# A minibinder against a DUF2383 domain-containing protein from Acidobacteriota

Target sequence: MDENNVISVVENLIETNRDGQKGYKDAAEHVKRPDLKTYFNEQSMERGRFAMELQAELAKLGKPDKKVSGSAGGAMHRAWIDTKVALGGGDKTILESVEAGEDDAKDTYNKALSGNLPETVKAMVQRQAASVQRAHDKVRDLRDQAKAAA

Starting binder sequence: SLFLTRVFEQFRRYMRSIFGMSHEDRIALAEDMIKEFSSDAKKNGASKKDEKVVEALAKAFKNLAEVDFDDPEELEDLVEKFLDKLRRYLKS

Folding the sequences together gives this model.
Amino acid sequence: MDENNVISVVENLIETNRDGQKGYKDAAEHVKRPDLKTYFNEQSMERGRFAMELQAELAKLGKPDKKVSGSAGGAMHRAWIDTKVALGGGDKTILESVEAGEDDAKDTYNKALSGNLPETVKAMVQRQAASVQRAHDKVRDLRDQAKAAA
Amino acid sequence: SLFLTRVFEQFRRYMRSIFGMSHEDRIALAEDMIKEFSSDAKKNGASKKDEKVVEALAKAFKNLAEVDFDDPEELEDLVEKFLDKLRRYLKS
């Protein structure tokens, strides 16, 4: 994989993590269960850390001042969460929305790893991908618990 | 409702207007939209639920104003999908 392709992959992962950071923070502000609020805030901070790790890698690749924000799709996803909450959506609704966002993040990481990443970034991306997978599975389980309790 | 139908059309109009605008101009446009939606809600005696929808749309527009768009068709698709989801949700 040439240097420009690696830069594009890293930029896309930063974008995904900024979307995740903002999405988890927004979800934490809306959920009523304190355990969900704590967990979502922790995930928001972790995605911010992933974005910073990836930004450091981007700097090593010659882009130290490049800023990567979230996506338009991510902004619309958060707007949809906010709208459902305003209309009476509860913790189950928020968990469903967070799980959907995590599906997208998981797919983005899997696509990044399907390419030939240099060793300099591969181990970091693999570790981040495992964390995203674990968060996805936990959110799905929490959603299913909230559905059963309803 | 007839009020929300008008609000959705206004939201589309504002969203189509952001292309080619500077970040500063997009933020100013979002503020104008919020004032217009709030004024319309007061004039039409909007329900509490309708007011919450207006607030959510205003927040959505503010969030989108912070993000650069380079493809008008993509934005229009996102907006239409969002409004379709909202319309269906309000009927459920």
């Amino acid at each position: 994989m040439d240097e420009n392709n690696v830069i594009s992959v890293v930029e896309n992962l930063i974008e995904t993590n900024r979307d995740g950071q903002k999405g988890y923070k927004d979800a934490a502000e809306h959920v009523k269960r304190p355990d969900l609020k704590t967990y979502f805030n922790e995930q928001s901070m972790e995605r911010g850390r992933f974005a910073m790790e990836l930004q450091a890698e981007l700097a090593k690749l010659g882009k130290p001042d490049k800023k990567v924000s979230g996506s338009a799709g991510g902004a619309m996803h958060r707007a949809w969460i906010d709208t459902k909450v305003a209309l009476g959506g509860g913790d189950k609704t928020i968990l469903e929305s967070v799980e959907a966002g995590e599906d997208d993040a998981k797919d983005t990481y899997n696509k990044a790893l399907s390419g030939n990443l240099p060793e300099t970034v591969k181990a970091m991306v693999q570790r981040q991908a495992a964390s995203v997978q674990r968060a996805h599975d936990k959110v799905r389980d929490l959603r299913d618990q909230a559905k059963a309790a309803a | 409702s007839l009020f929300l139908t008008r609000v959705f059309e206004q939201f589309r109009r504002y969203m189509r207007s952001i292309f080619g605008m500077s970040h500063e101009d997009r933020i100013a446009l979002a503020e104008d939209m919020i004032k217009e939606f709030s004024s319309d809600a007061k004039k039409n005696g909007a329900s509490k639920k309708d007011e919450k929808v207006v607030e959510a749309l205003a927040k959505a527009f503010k969030n989108l104003a912070e993000v650069d768009f380079d493809d008008p068709e993509e934005l229009e698709d996102l907006v239409e999908k969002f409004l379709d989801k909202l319309r269906r949700y309000l009927k459920s």

All structures and binding effects described here are model predictions, and experiments might show something different.

## Trial 1: L90R

Leu90, in the binder's fourth helix, rested against target Leu87. With L90R, the binder was predicted to bind about as well as before, and the starting design remained the baseline.

Arg90 found no stable partner. Binder Tyr89 lost touch with target Trp80 and Lys84, while binder Ala60, Asn63 and Leu64 gained contacts with target Met76, Ala75 and Ala72, respectively. The leucine contact appeared dispensable, perhaps because these gains offset the losses.

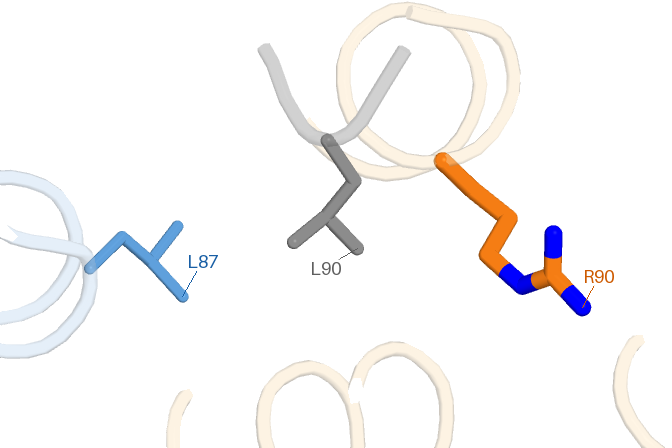
L90R near target Leu87, with the old side chain in gray, the new one in orange and target residues in blue. The close-ups each come from a single predicted structure, whose polar contacts are dashed; the description keeps to bonds found in a majority of the models.

## Trial 2: A56V+Y89L

Binder Ala56, in helix 3, touched target Thr83, and Tyr89, in helix 4, lay across target Trp80, Lys84 and Leu87. The predicted consequence of A56V+Y89L was greatly weakened binding.

The variant could not be placed reliably on the target. Valine may have crowded Thr83, or leucine may have covered too little of the surface that the aromatic ring had spanned; the trial did not separate the two.

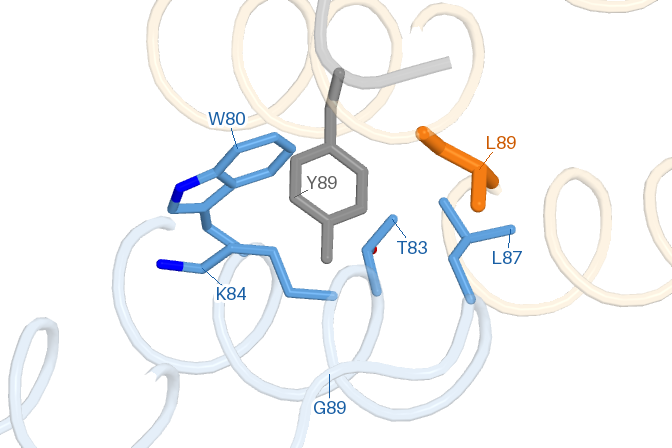
Y89L laid onto the baseline's pose, with target Trp80, Thr83, Lys84 and Leu87.

## Trial 3: F82S

Binder Phe82, in helix 4, nestled among target Met76, Ala79 and Trp80. Introducing F82S lowered predicted binding.

No dependable binding arrangement emerged. A small, polar serine probably could not replace the broad nonpolar surface that the ring had offered this hydrophobic patch.

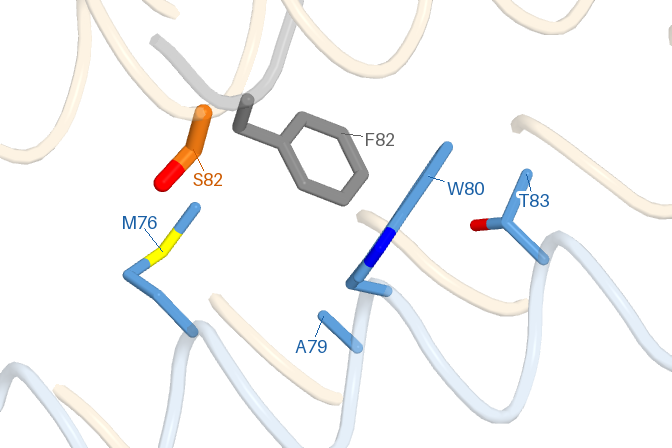
F82S with target Met76, Ala79, Trp80 and Thr83.

## Trial 4: L86T+Y89Q

Leu86 and Tyr89, a turn apart on binder helix 4, both touched target Trp80, and the tyrosine also reached Lys84 and Leu87. As for L86T+Y89Q, the binder ended up binding worse in the model.

Its position on the target was uncertain. Both mutations removed nonpolar surface beside Trp80, a plausible cause, although their shares could not be told apart.

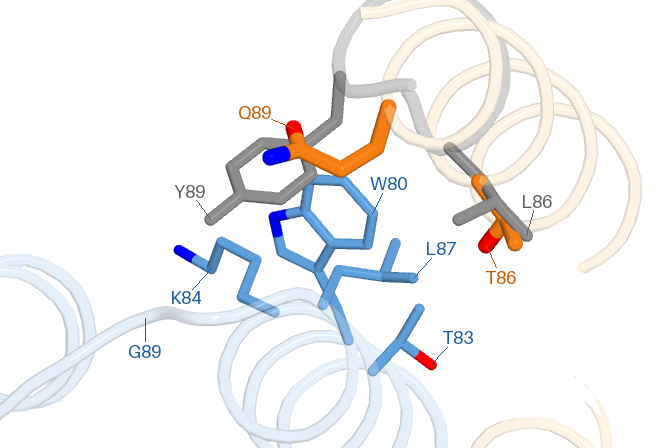
Y89Q and L86T with target Trp80, Thr83, Lys84 and Leu87.

## Trial 5: L86N+L90R

Binder Leu86 leaned on target Trp80, and binder Leu90 on target Leu87. Together, L86N+L90R resulted in much weaker predicted binding.

The model gave no trustworthy placement. Because L90R alone had been tolerated, suspicion fell on Asn86, whose polar amide would be costly to bury beside a tryptophan. A joint effect of losing both leucines remained possible.

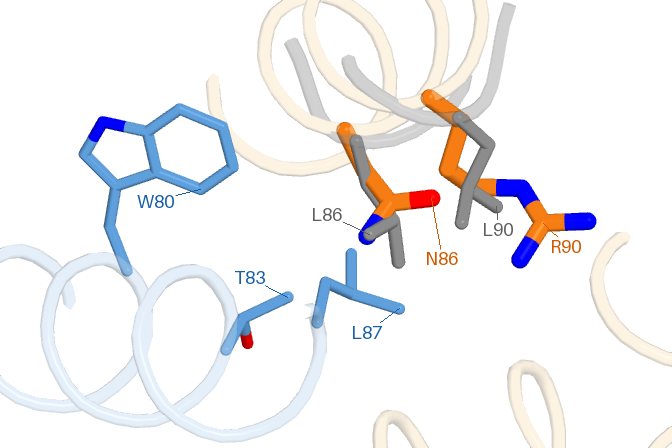
L86N and L90R with target Trp80, Thr83 and Leu87.

## Trial 6: L64M

Leu64, in binder helix 3, contacted target Ala75 and Met76. Introducing L64M left predicted binding essentially intact, and the baseline stayed unchanged.

Met64 kept both contacts and also reached target Ala72. The site seemed to accept either nonpolar side chain, and the extra reach brought no evident benefit.

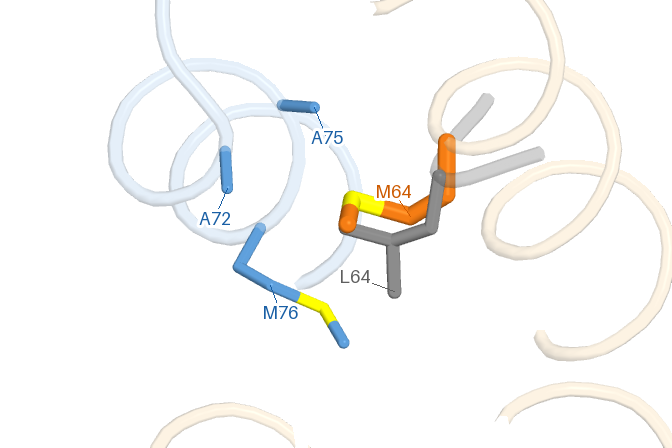
L64M with target Ala72, Ala75 and Met76.

## Trial 7: K49R+K85M

Binder Lys49, in helix 3, only grazed target Leu87, while Lys85, in helix 4, lay against target Trp80. With K49R+K85M, the binder was predicted to bind better, and this variant became the baseline.

Arg49 made no lasting contact, whereas Met85 stayed on Trp80. Binder Asn63 gained contacts with target Arg78 and Ala79, and binder Leu64 with Ala79; binder Phe69 and Leu78 lost theirs with target Ala72 and Gly73, respectively. Methionine offers a flexible chain like lysine's without the charge, which may have suited the indole ring, but neither mutation was tested alone.

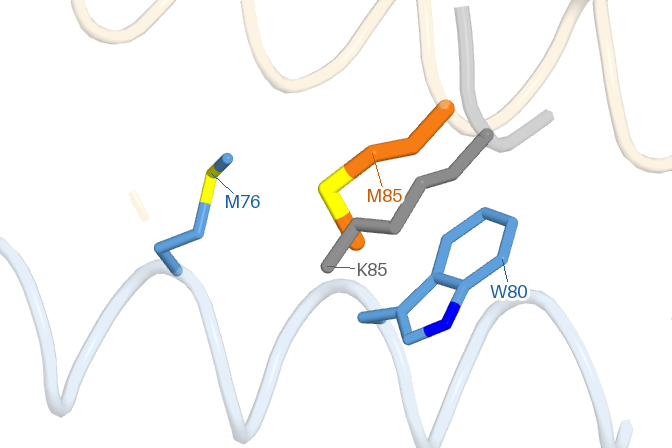
K85M with target Met76 and Trp80.

## Trial 8: E55K+E66Q

In binder helix 3, Glu55 had no consistent partner on the target, and Glu66 formed a salt bridge with target Arg78. The computed consequence of E55K+E66Q was strengthened binding, and both mutations were carried forward.

Lys55 brushed target Ala86, and Gln66 made a hydrogen bond to Arg78, so the salt bridge was evidently not essential. These modest contacts did not explain the gain. The pair made the binder less negative, which might have helped near acidic target residues such as Asp82.

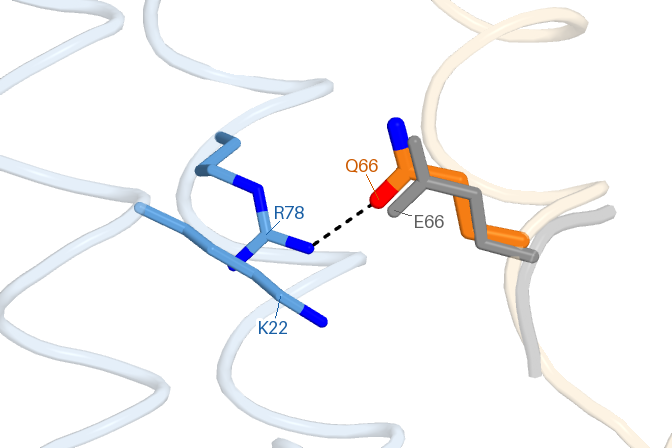
E66Q with target Lys22 and Arg78.

## Trial 9: K55R+K59P

Binder Lys55 lightly touched target Ala86, and Lys59, a turn further along helix 3, rested on target Asp82. Introducing K55R+K59P sharply lowered predicted binding.

Arg55 held no steady contact, while Pro59 still touched Asp82. Binder Leu64 left target Ala79, binder Gln66 lost its hydrogen bond to target Arg78, and binder Phe69 and Leu78 picked up target Ala72. Proline was the likelier cause, though not isolated: it lacks the backbone NH that a helix needs, and it removed a positive charge beside the aspartate.

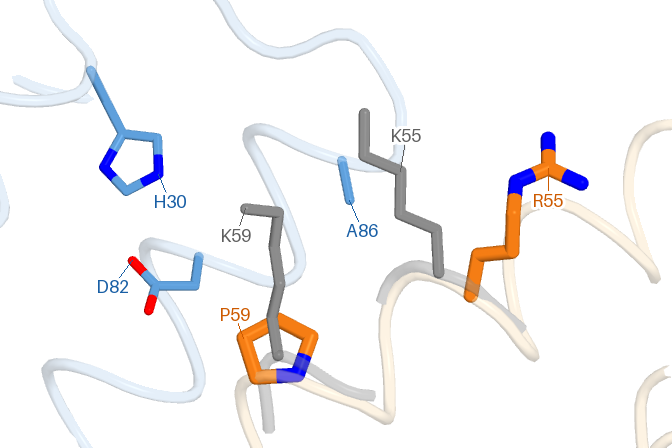
K59P and K55R with target His30, Asp82 and Ala86.

## Trial 10: F82A

In this baseline, binder Phe82 contacted target Met76, Ala79, Trp80 and Thr83. As for F82A, the binder ended up with far worse predicted binding.

As with serine, no reliable complex was modelled. Alanine is nonpolar and favors helices, so the two results together suggested that losing the ring's bulk mattered more than introducing polarity.

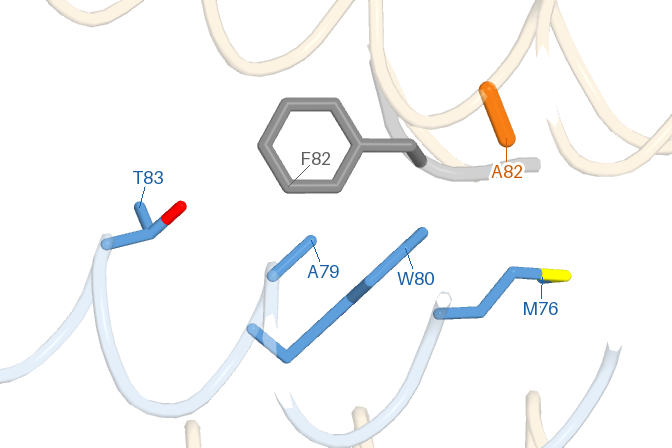
F82A with target Met76, Ala79, Trp80 and Thr83.

## Trial 11: A60E+L78D

Binder Ala60, in helix 3, made glancing contact with target Ala79 and Thr83, and binder Leu78, in helix 4, sat against target Met76. The predicted consequence of A60E+L78D was severely weakened binding.

The binder's placement became doubtful. Each mutation brought a carboxylate toward a largely nonpolar surface, where it would shed water with little compensation. Either or both could have been responsible.

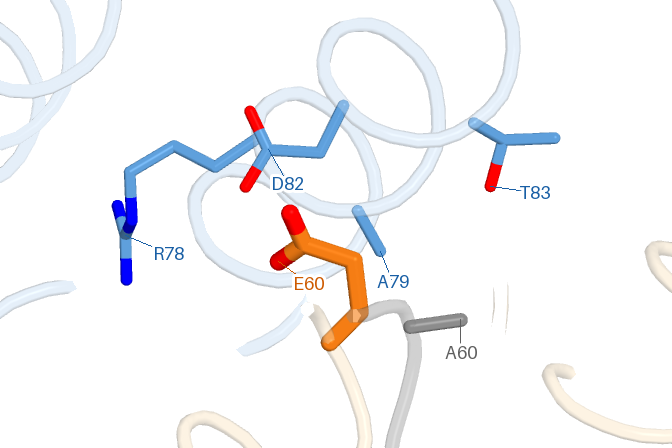
A60E laid onto the baseline's pose, with target Arg78, Ala79, Asp82 and Thr83.

## Trial 12: L86I

Binder Leu86 was in light contact with target Trp80, Thr83 and Leu87. Introducing L86I lowered modelled binding by a wide margin.

Ile86 settled against Thr83 only. Binder Phe82 lost target Met76, while binder Met85 gained it and binder Leu78 reached target Ala72. Since the two isomers are similarly hydrophobic, shape was the probable issue: isoleucine branches next to the backbone and may have disturbed the seating of helix 4.

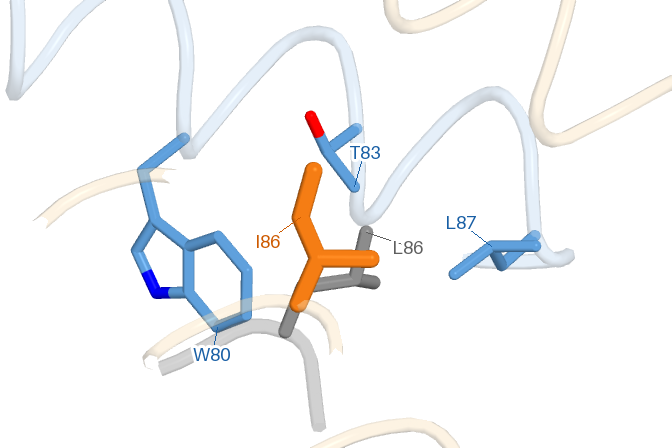
L86I with target Trp80, Thr83 and Leu87.

## Trial 13: N63I

Asn63, in binder helix 3, touched target Arg78 and Ala79 and formed a hydrogen bond with target Asp82. With N63I, the binder ended up binding better in the prediction, and the variant became the baseline.

Ile63 fitted against target Ala75, Arg78, Ala79 and Asp82. The asparagine's hydrogen bond was gone, as were the one from binder Gln66 to Arg78 and the contact of binder Leu64 with target Met76. Covering the two alanines and the aliphatic stem of the arginine was apparently worth more than those interactions, plausibly because exposed hydrogen bonds compete with water.

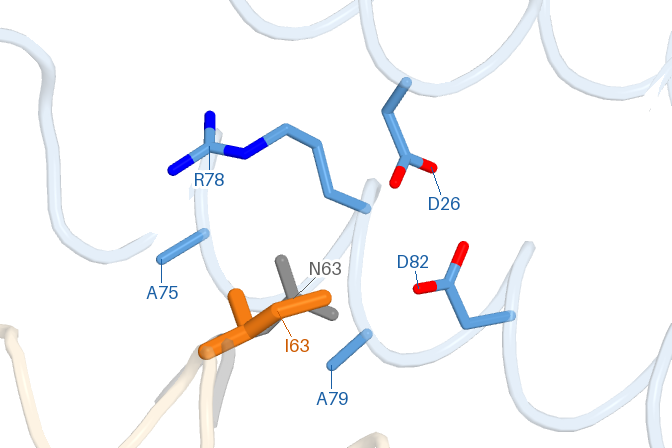
N63I with target Asp26, Ala75, Arg78, Ala79 and Asp82.

## Trial 14: A56E+F82W

Binder Ala56 met target Thr83, which binder Phe82 also touched, along with Met76, Ala79 and Trp80. The computed consequence of A56E+F82W was a steep loss of binding.

No convincing docked arrangement was found. Tryptophan may have overfilled the space that phenylalanine occupied, or glutamate may have been too large and charged to lie against Thr83. The pairing left both explanations open.

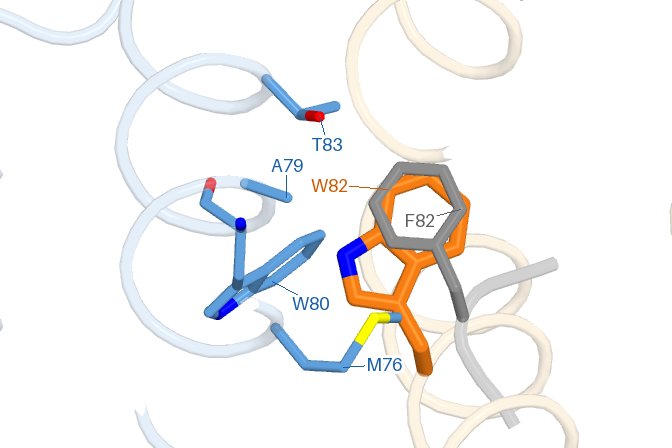
F82W with target Met76, Ala79, Trp80 and Thr83.

## Trial 15: D71E

Asp71, in the loop between binder helices 3 and 4, had no regular contact with the target. Introducing D71E left predicted binding much as it was, and the baseline was kept.

Glu71 likewise stayed clear of the target, as might be expected of a charge-preserving change outside the interface.

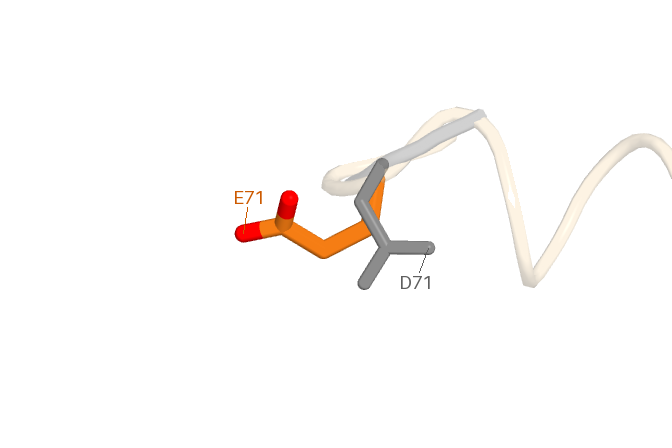
D71E, with no target residue close enough to be drawn.

## Trial 16: L86S

In this baseline, binder Leu86 pressed against target Trp80. As for L86S, the binder was expected to bind far worse.

Ser86 only skimmed Trp80 and Thr83, and a new contact between binder Val53 and target Leu87 did not compensate. Read alongside isoleucine, and the less conclusive threonine and asparagine pairs, this suggested a need for both leucine's nonpolar bulk and its shape.

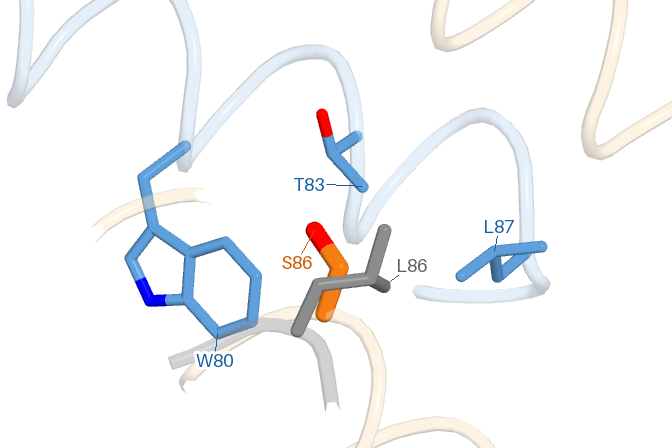
L86S with target Trp80, Thr83 and Leu87.

## Trial 17: V67A

Val67, in the loop after binder helix 3, covered target Ala72. The predicted consequence of V67A was weakened binding.

Ala67 still touched Ala72, and binder Leu64 regained target Met76, but binder Lys59 lost both its hydrogen bond to target His30 and its contact with target Asp82. The smaller side chain may have buried less surface and let the binder shift.

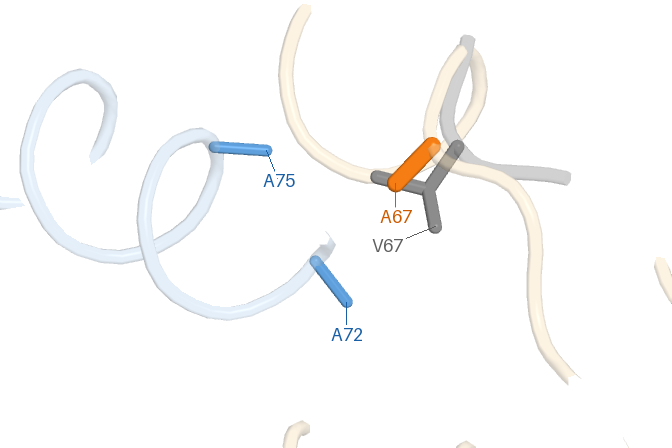
V67A with target Ala72 and Ala75.

## Trial 18: M85W

Binder Met85 lay alongside target Trp80. Introducing M85W greatly reduced predicted binding.

Trp85 reached target Thr83 and Lys84 as well as Trp80, and binder Leu64 touched target Met76, but the hydrogen bond from binder Lys59 to target His30 disappeared. The contacts alone did not account for so large a drop. A rigid ring may have fitted poorly where slender lysine and methionine had been accommodated.

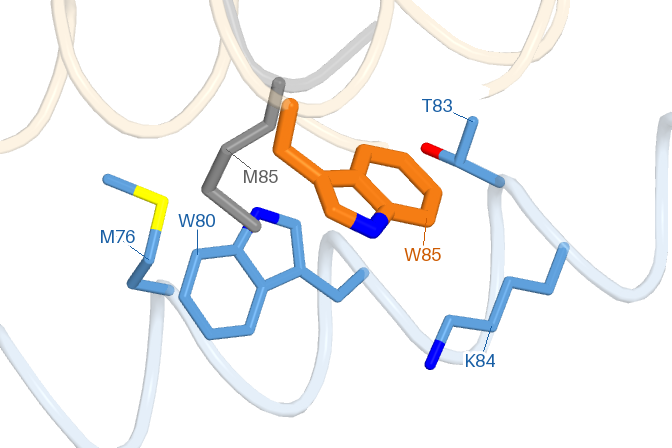
M85W with target Met76, Trp80, Thr83 and Lys84.

## The final design and what the target wants

The best design was the baseline from trial 13, carrying K49R+E55K+N63I+E66Q+K85M. It was predicted to bind far better than the starting design, with a confidently modelled interface.

Final binder sequence: SLFLTRVFEQFRRYMRSIFGMSHEDRIALAEDMIKEFSSDAKKNGASKRDEKVVKALAKAFKILAQVDFDDPEELEDLVEKFLDMLRRYLKS

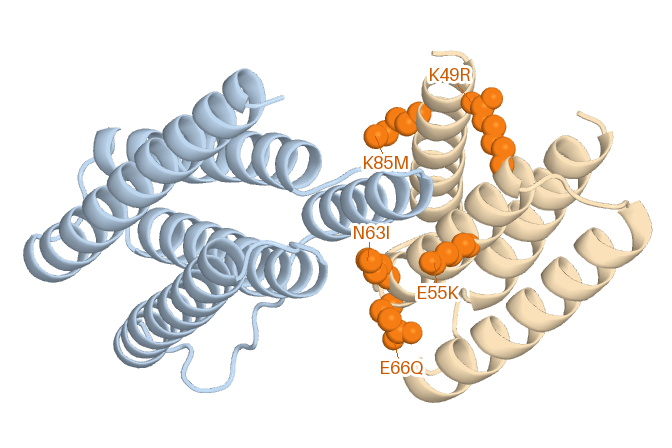
The final complex, with the target in pale blue, the binder in pale orange and side chains that differ from the start as orange spheres.

The predictions favored close nonpolar coverage of the target's helical surface from Ala72 to Leu87. On binder helix 4, this meant Phe82 among target Met76, Ala79, Trp80 and Thr83, and leucine specifically at position 86 against Trp80. A flexible methionine suited position 85, though it was only tested with K49R. Binder Leu78 and Tyr89 flanked this center and were replaced only in unfavorable pairs, whereas position 90 tolerated arginine.

On helix 3 and the following loop, the predictions favored isoleucine over asparagine at position 63, accepted leucine or methionine at 64, and preferred valine to alanine at 67. Paired trials argued more tentatively for keeping small alanines at 56 and 60, keeping Lys59 beside target His30 and Asp82, and replacing the glutamates at 55 and 66 with lysine and glutamine.

The changes to avoid, according to the model, were shrinking Phe82, reshaping or shrinking Leu86, and placing tryptophan at binder position 85, and probably also putting carboxylates on the nonpolar face or proline in helix 3.